# Shaping a minibinder against DinB

The target was the damage-inducible protein DinB.

Target sequence: MIDGACVRLLARYNRWQNQNIVGTAATLAEAERRRDRGAFFGSIHGTLSHLVWADGMWTSRLVPDAPRPPGGVAESATLYPDWDDLVARRAVLDERLVAFADAIDDGWLTGDLVWFSGAAGRELRQPRWRTILHVFNHQTHHRGQVHAMLTQAGARPGDTDLMLMPE

Starting minibinder: MKKFDLSKYSDEELAEIFKEIRALIREVKPDATEADIDEEMKNMGNNAAAHIFIYYGKDALIKLIKNRR

This is the structural model for those sequences.
């Protein structure tokens, strides 16, 4: 089980790293962010669009009354086509995740989340701590894809080691 | 500054506010790159910048942007 302190650390690391990769991507021309580089979601922009969609979906499952983003995984890479809008939405989600992490406790984390999984084609039930771990692991997974595309494009992302995160 | 509670705004509303703040940074600093704008938002803090913009207005935020290095 991950506890509330772990969730708070992961939420802050997630925000720091998203600022890192978004800021690095912003040094590239628009066309370079959209270039299909063979990643699972094609481009830097497409992968970041998928991440915003996916976090919105998880937020809608985890937070009462949170709105559900439109579309599904197939549309996610093209759902947020404007760069300024994508960056703004990423920032909103990062602040929401930090606020969420600050509000939860260990008792809530052991409770079950029930949701319909498109990937499984059925309703799933899991401890909330496990679904929250997935949110941050999924972010890190796709940030790794973006990091690789950024370096291929000649950009230089900043530090990734958690121990180097500013206080 | 106090903790900034923006929970009454929808994600859509807050994203629009952040976009307006980014546009304002471009007005104040017309030579700023997209990376410069991202750094400015990071240094102000997203929620702090939004709070100032919402409750103290555009001119207060312009003053903050001009005074940062």

All the structures and changes in binding we will discuss were computed, and none was measured at the bench.

## Helix 1 and the loop before it

Let's begin with L14I, which ranked about level with the starting design, our template. In binder helix 1, leucine had rested against the target's V92, and isoleucine did the same. The replacement was not kept.

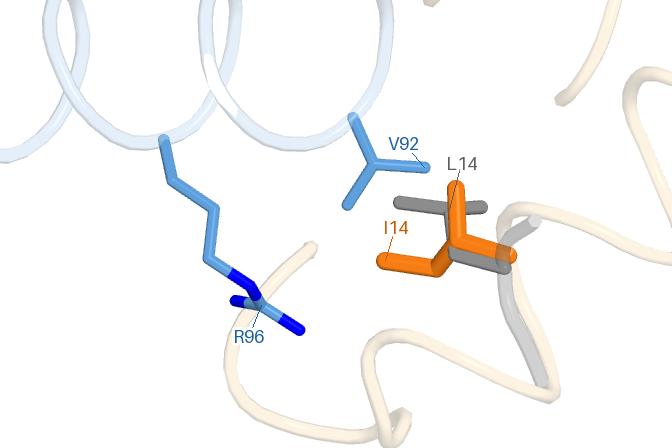
L14I near target V92 and R96, with the old side chain gray, the new one orange and target residues blue. Each close-up shows one of several predicted models, with close polar atoms joined by dashes; some don't hold up in repeat predictions, and the text doesn't count them.

Pairing L6G with L14I made predicted binding far weaker, and the binder could not be placed reliably. Its loop residue L6 had made a backbone hydrogen bond to target R96. Since L14I alone was tolerated, glycine was the likely cause, perhaps by loosening the loop.

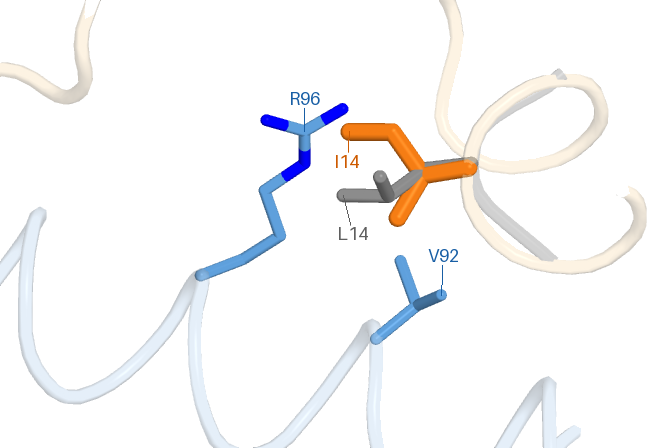
L14I near target V92 and R96, overlaid on the template's pose.

The variant with A15E and R22Y ranked far lower, with no dependable binding arrangement. Binder A15 had sat against target A88 and R89, while binder R22 formed a salt bridge with target D84. Glutamate may have crowded the first site, or tyrosine may have suited the second poorly; we cannot separate them.

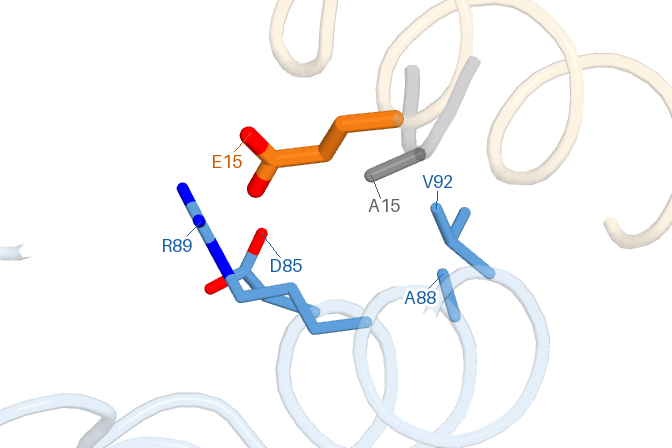
A15E near target D85, A88, R89 and V92, overlaid on the template's pose.

With F18V and R26N, predicted binding was much weaker and the docking uncertain. The binder's F18 ring had covered target A88, A91 and V92, and its R26 had paired with target D84. Valine offers less nonpolar surface and asparagine no charge, so either could have been responsible.

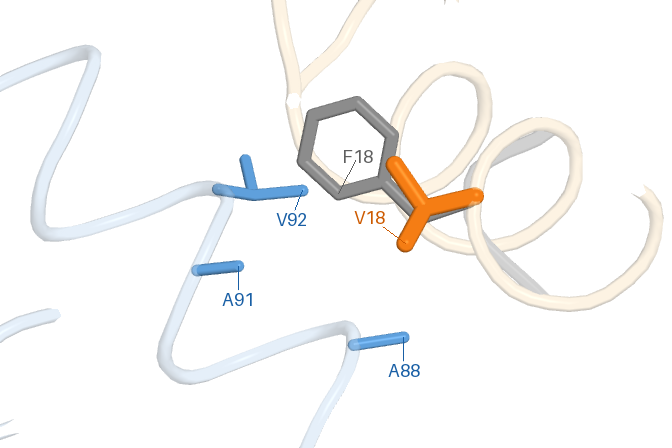
F18V near target A88, A91 and V92, overlaid on the template's pose.

K19M, on its own, ranked far lower and left the complex ill defined. The binder's lysine had lain along target D85 and A88, forming a salt bridge with D85. Methionine is similarly long but neutral, which suggests that the charge mattered.

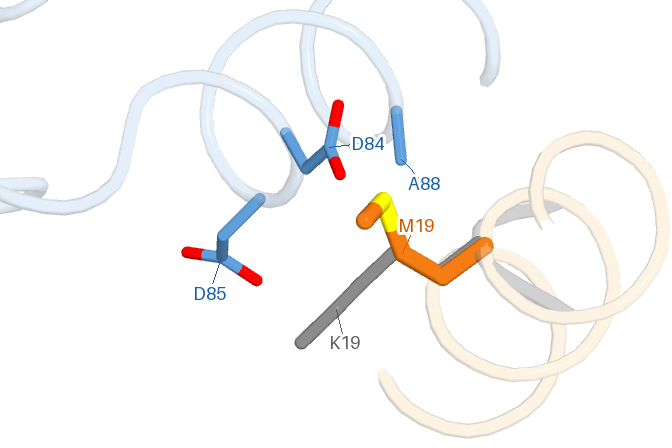
K19M near target D84, D85 and A88, overlaid on the template's pose.

Back in the loop, L6I gave stronger predicted binding. Isoleucine preserved the backbone hydrogen bond to target R96 and also nestled against E95 and R96. Those charged residues have nonpolar stems, which its shape apparently fitted better. Binder N47 also gained a hydrogen bond to target E95. This variant became the template.

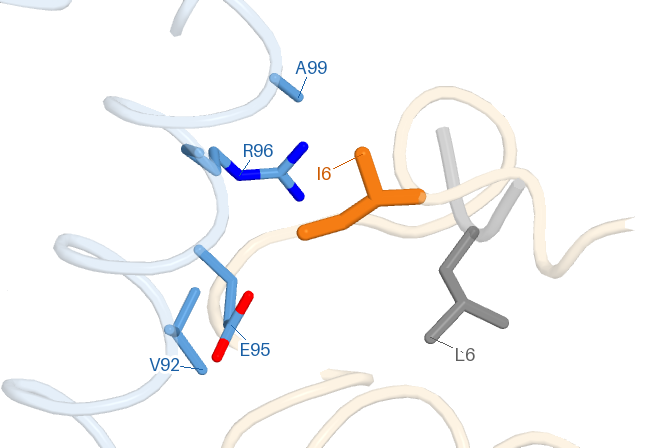
L6I near target V92, E95, R96 and A99.

Next came L14F with E34D, which ranked far lower and had no trustworthy placement. Binder L14 had touched target V92, and E34, in binder helix 2, had been close to the like-charged target D84. An aromatic ring may have been too bulky at 14, though this pair alone could not establish that.

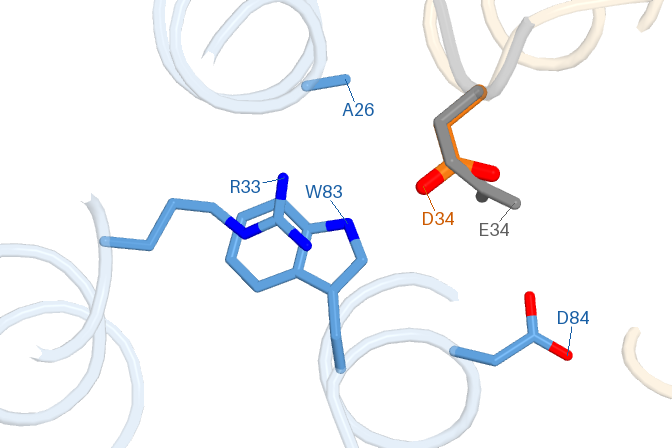
E34D near target A26, R33, W83 and D84, overlaid on the template's pose.

Predicted binding was also far weaker for D11G, with no clear docking. The binder's aspartate had touched target V92 and formed a salt bridge with R96. Glycine removed that side chain and tends to destabilize helices, and both effects plausibly contributed.

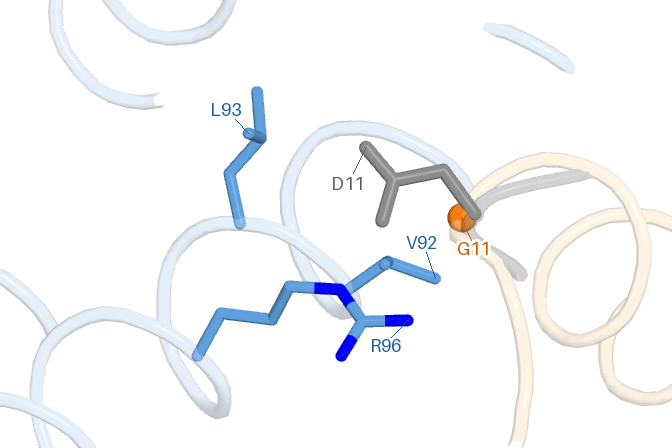
D11G near target V92, L93 and R96, overlaid on the template's pose.

## Around the target's E95

I6V ranked far below the template. The backbone hydrogen bond to target R96 survived, but the close fit against E95 and R96 disappeared. Consider the series: glycine and valine fared badly, leucine better, and isoleucine better still. The position seemed to need both enough bulk and a suitable shape.

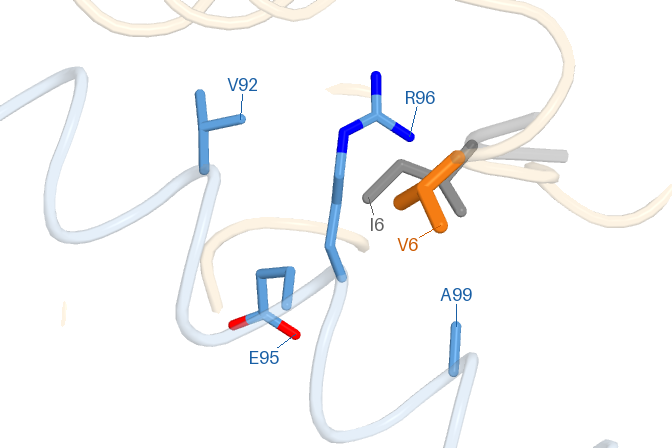
I6V near target V92, E95, R96 and A99.

In binder helix 3, N47L made predicted binding stronger. Asparagine had touched target E95 and hydrogen bonded to it; leucine kept only the touch. The contacts alone do not explain the gain, although leucine favors helices and may have suited the glutamate's nonpolar stem. The template now carried L6I and N47L.

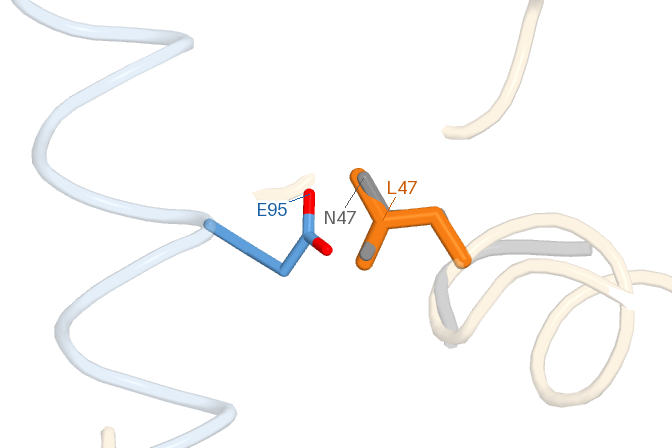
N47L beside target E95.

## Helix 2 and its surroundings

R22M together with D38F ranked higher. At binder position 22, methionine gave up the salt bridge to target D84 and the contact with V87, lying against D84 and A88 instead. In helix 2, binder D38 had touched only target G23, whereas phenylalanine spread across target Q19, V22, G23 and V87. A ring plausibly suited that largely nonpolar patch better than a charge. Binder E34 also gained a salt bridge with target R33. Both replacements entered the template, though their shares of the gain were unresolved.

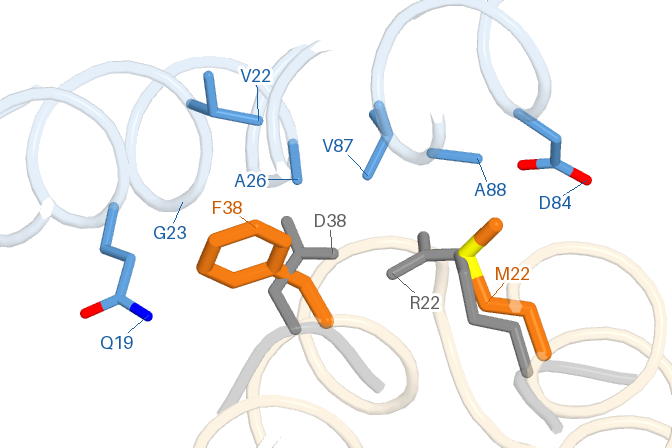
D38F and R22M near target Q19, V22, G23, A26, D84, V87 and A88.

Combining M22R with E34D left predicted binding about the same. The binder's arginine recovered its salt bridge with target D84 and its contact with V87. Its new aspartate kept the bridge to target R33 and touched A26 and W83.

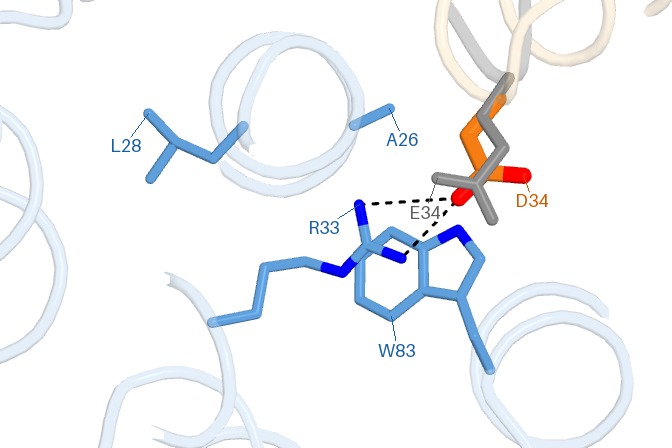
E34D, from the variant with M22R, near target A26, L28, R33 and W83.

E34D alone also ranked level with the template. The shorter acid again touched target A26 and W83, still paired with R33 and still close to the like charge of D84. Binder A35 gained a backbone hydrogen bond to target A26, without evident benefit. Together, these two variants suggested that arginine and methionine served equally at binder 22, making F38 the likely source of the earlier gain. Neither variant was kept.

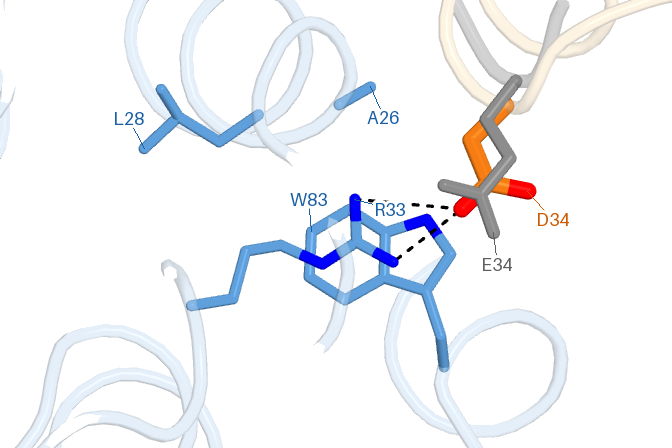
E34D alone near target A26, L28, R33 and W83.

## From the binder's periphery to helix 1

K2E made no real difference to predicted binding and was set aside. Neither side chain in this binder loop held a lasting contact with the target, so reversing the charge presumably had little to act on.

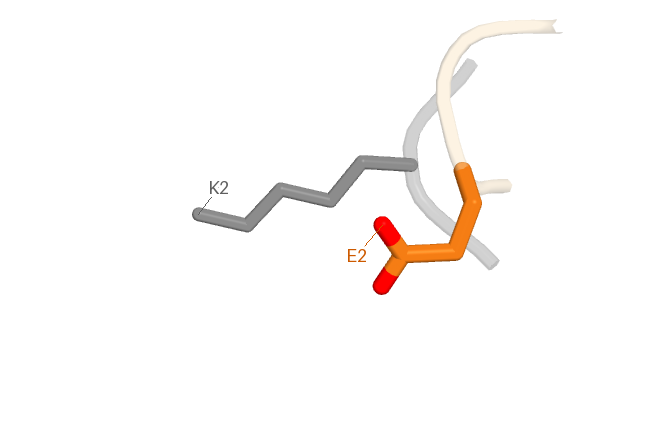
K2E, with no target residue close enough to be drawn.

E34D with I54V ranked about the same, leaving the template unchanged. The aspartate repeated its contacts with target A26, R33 and W83, while binder 54, in helix 3, had no persistent target contact in either form. This repeated tolerance of E34D pointed to L14F as the trouble in that earlier pair, albeit on a different template.

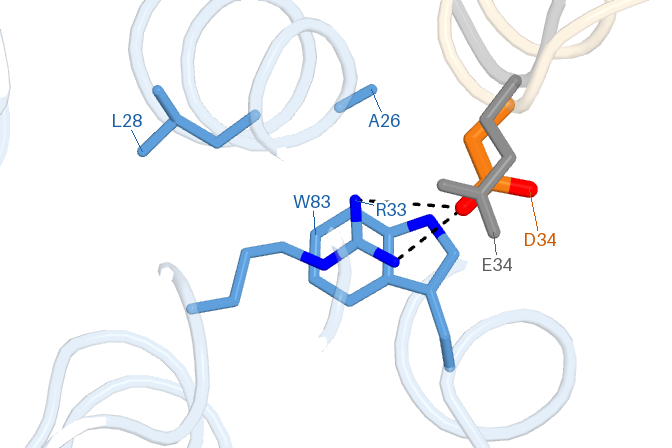
E34D, from the variant with I54V, near target A26, L28, R33 and W83.

For F18K with R26K, predicted binding was far weaker and no reliable complex emerged. Binder 26 kept its positive charge, though lysine might not reach target D84 as arginine had. At binder 18, a charge replaced the ring covering target A88, A91 and V92. That seems the harsher change, but neither was tested alone.

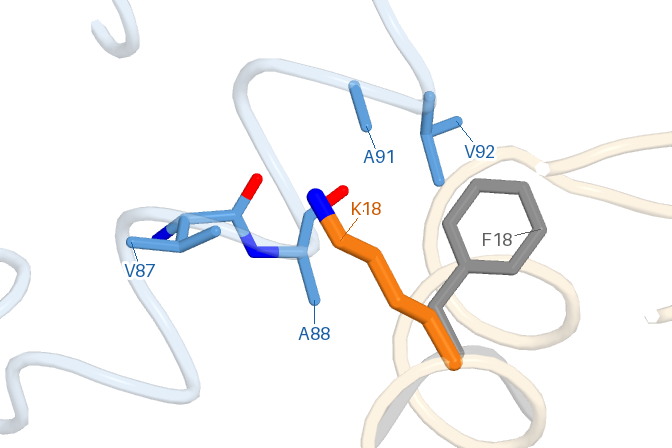
F18K near target V87, A88, A91 and V92, overlaid on the template's pose.

A15V ranked on a par with the template. The binder's alanine had only grazed target A88, R89 and V92, and valine met them more fully. There was evidently room, but filling it brought no clear predicted gain, so alanine stayed.

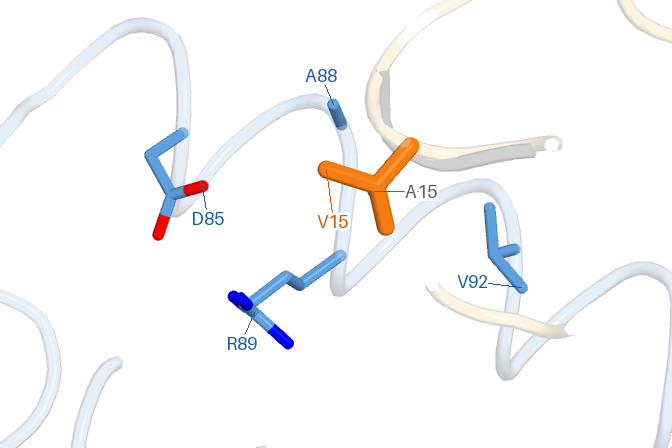
A15V near target D85, A88, R89 and V92.

## The whole interface

The best design carried L6I, R22M, D38F and N47L. It ranked far higher than the start, with a confidently predicted interface.

Final sequence: MKKFDISKYSDEELAEIFKEIMALIREVKPDATEADIFEEMKNMGNLAAAHIFIYYGKDALIKLIKNRR

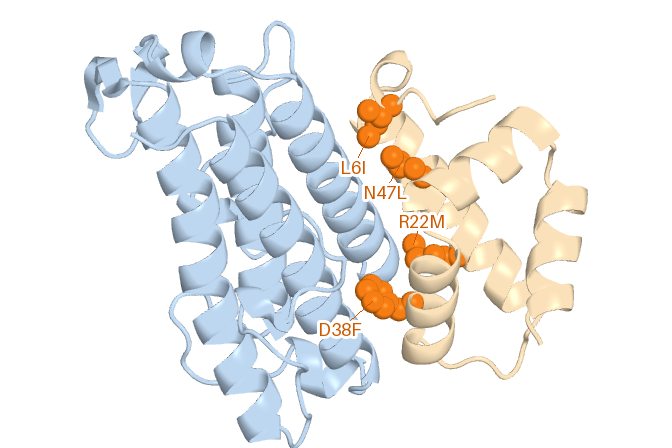
The final complex, with the target pale blue, the binder pale orange and side chains that differ from the start as orange spheres.

So what does DinB want from a binder? The predictions favored nonpolar side chains of suitable size along the target helix running from D84 to R96. On the binder, that meant isoleucine at 6 against target E95 and R96, leucine at 47 beside E95, and leucine or isoleucine at 14 against V92. They also favored designs with phenylalanine at 18, over target A88, A91 and V92, and at 38, over target Q19, V22, G23 and V87.

Around these, the predictions favored complementary charges, most clearly binder D11 opposite target R96 and binder K19 opposite target D85. Binder R26 paired with target D84 but was never tested alone. There was latitude on the binder for alanine or valine at 15, methionine or arginine at 22, and either acid at 34.

The things to avoid were a small residue at binder 6, glycine at 11 and loss of the positive charge at 19. Less certainly, since these changes came in pairs, the predictions also argued against a ring at 14 and a small or charged residue at 18.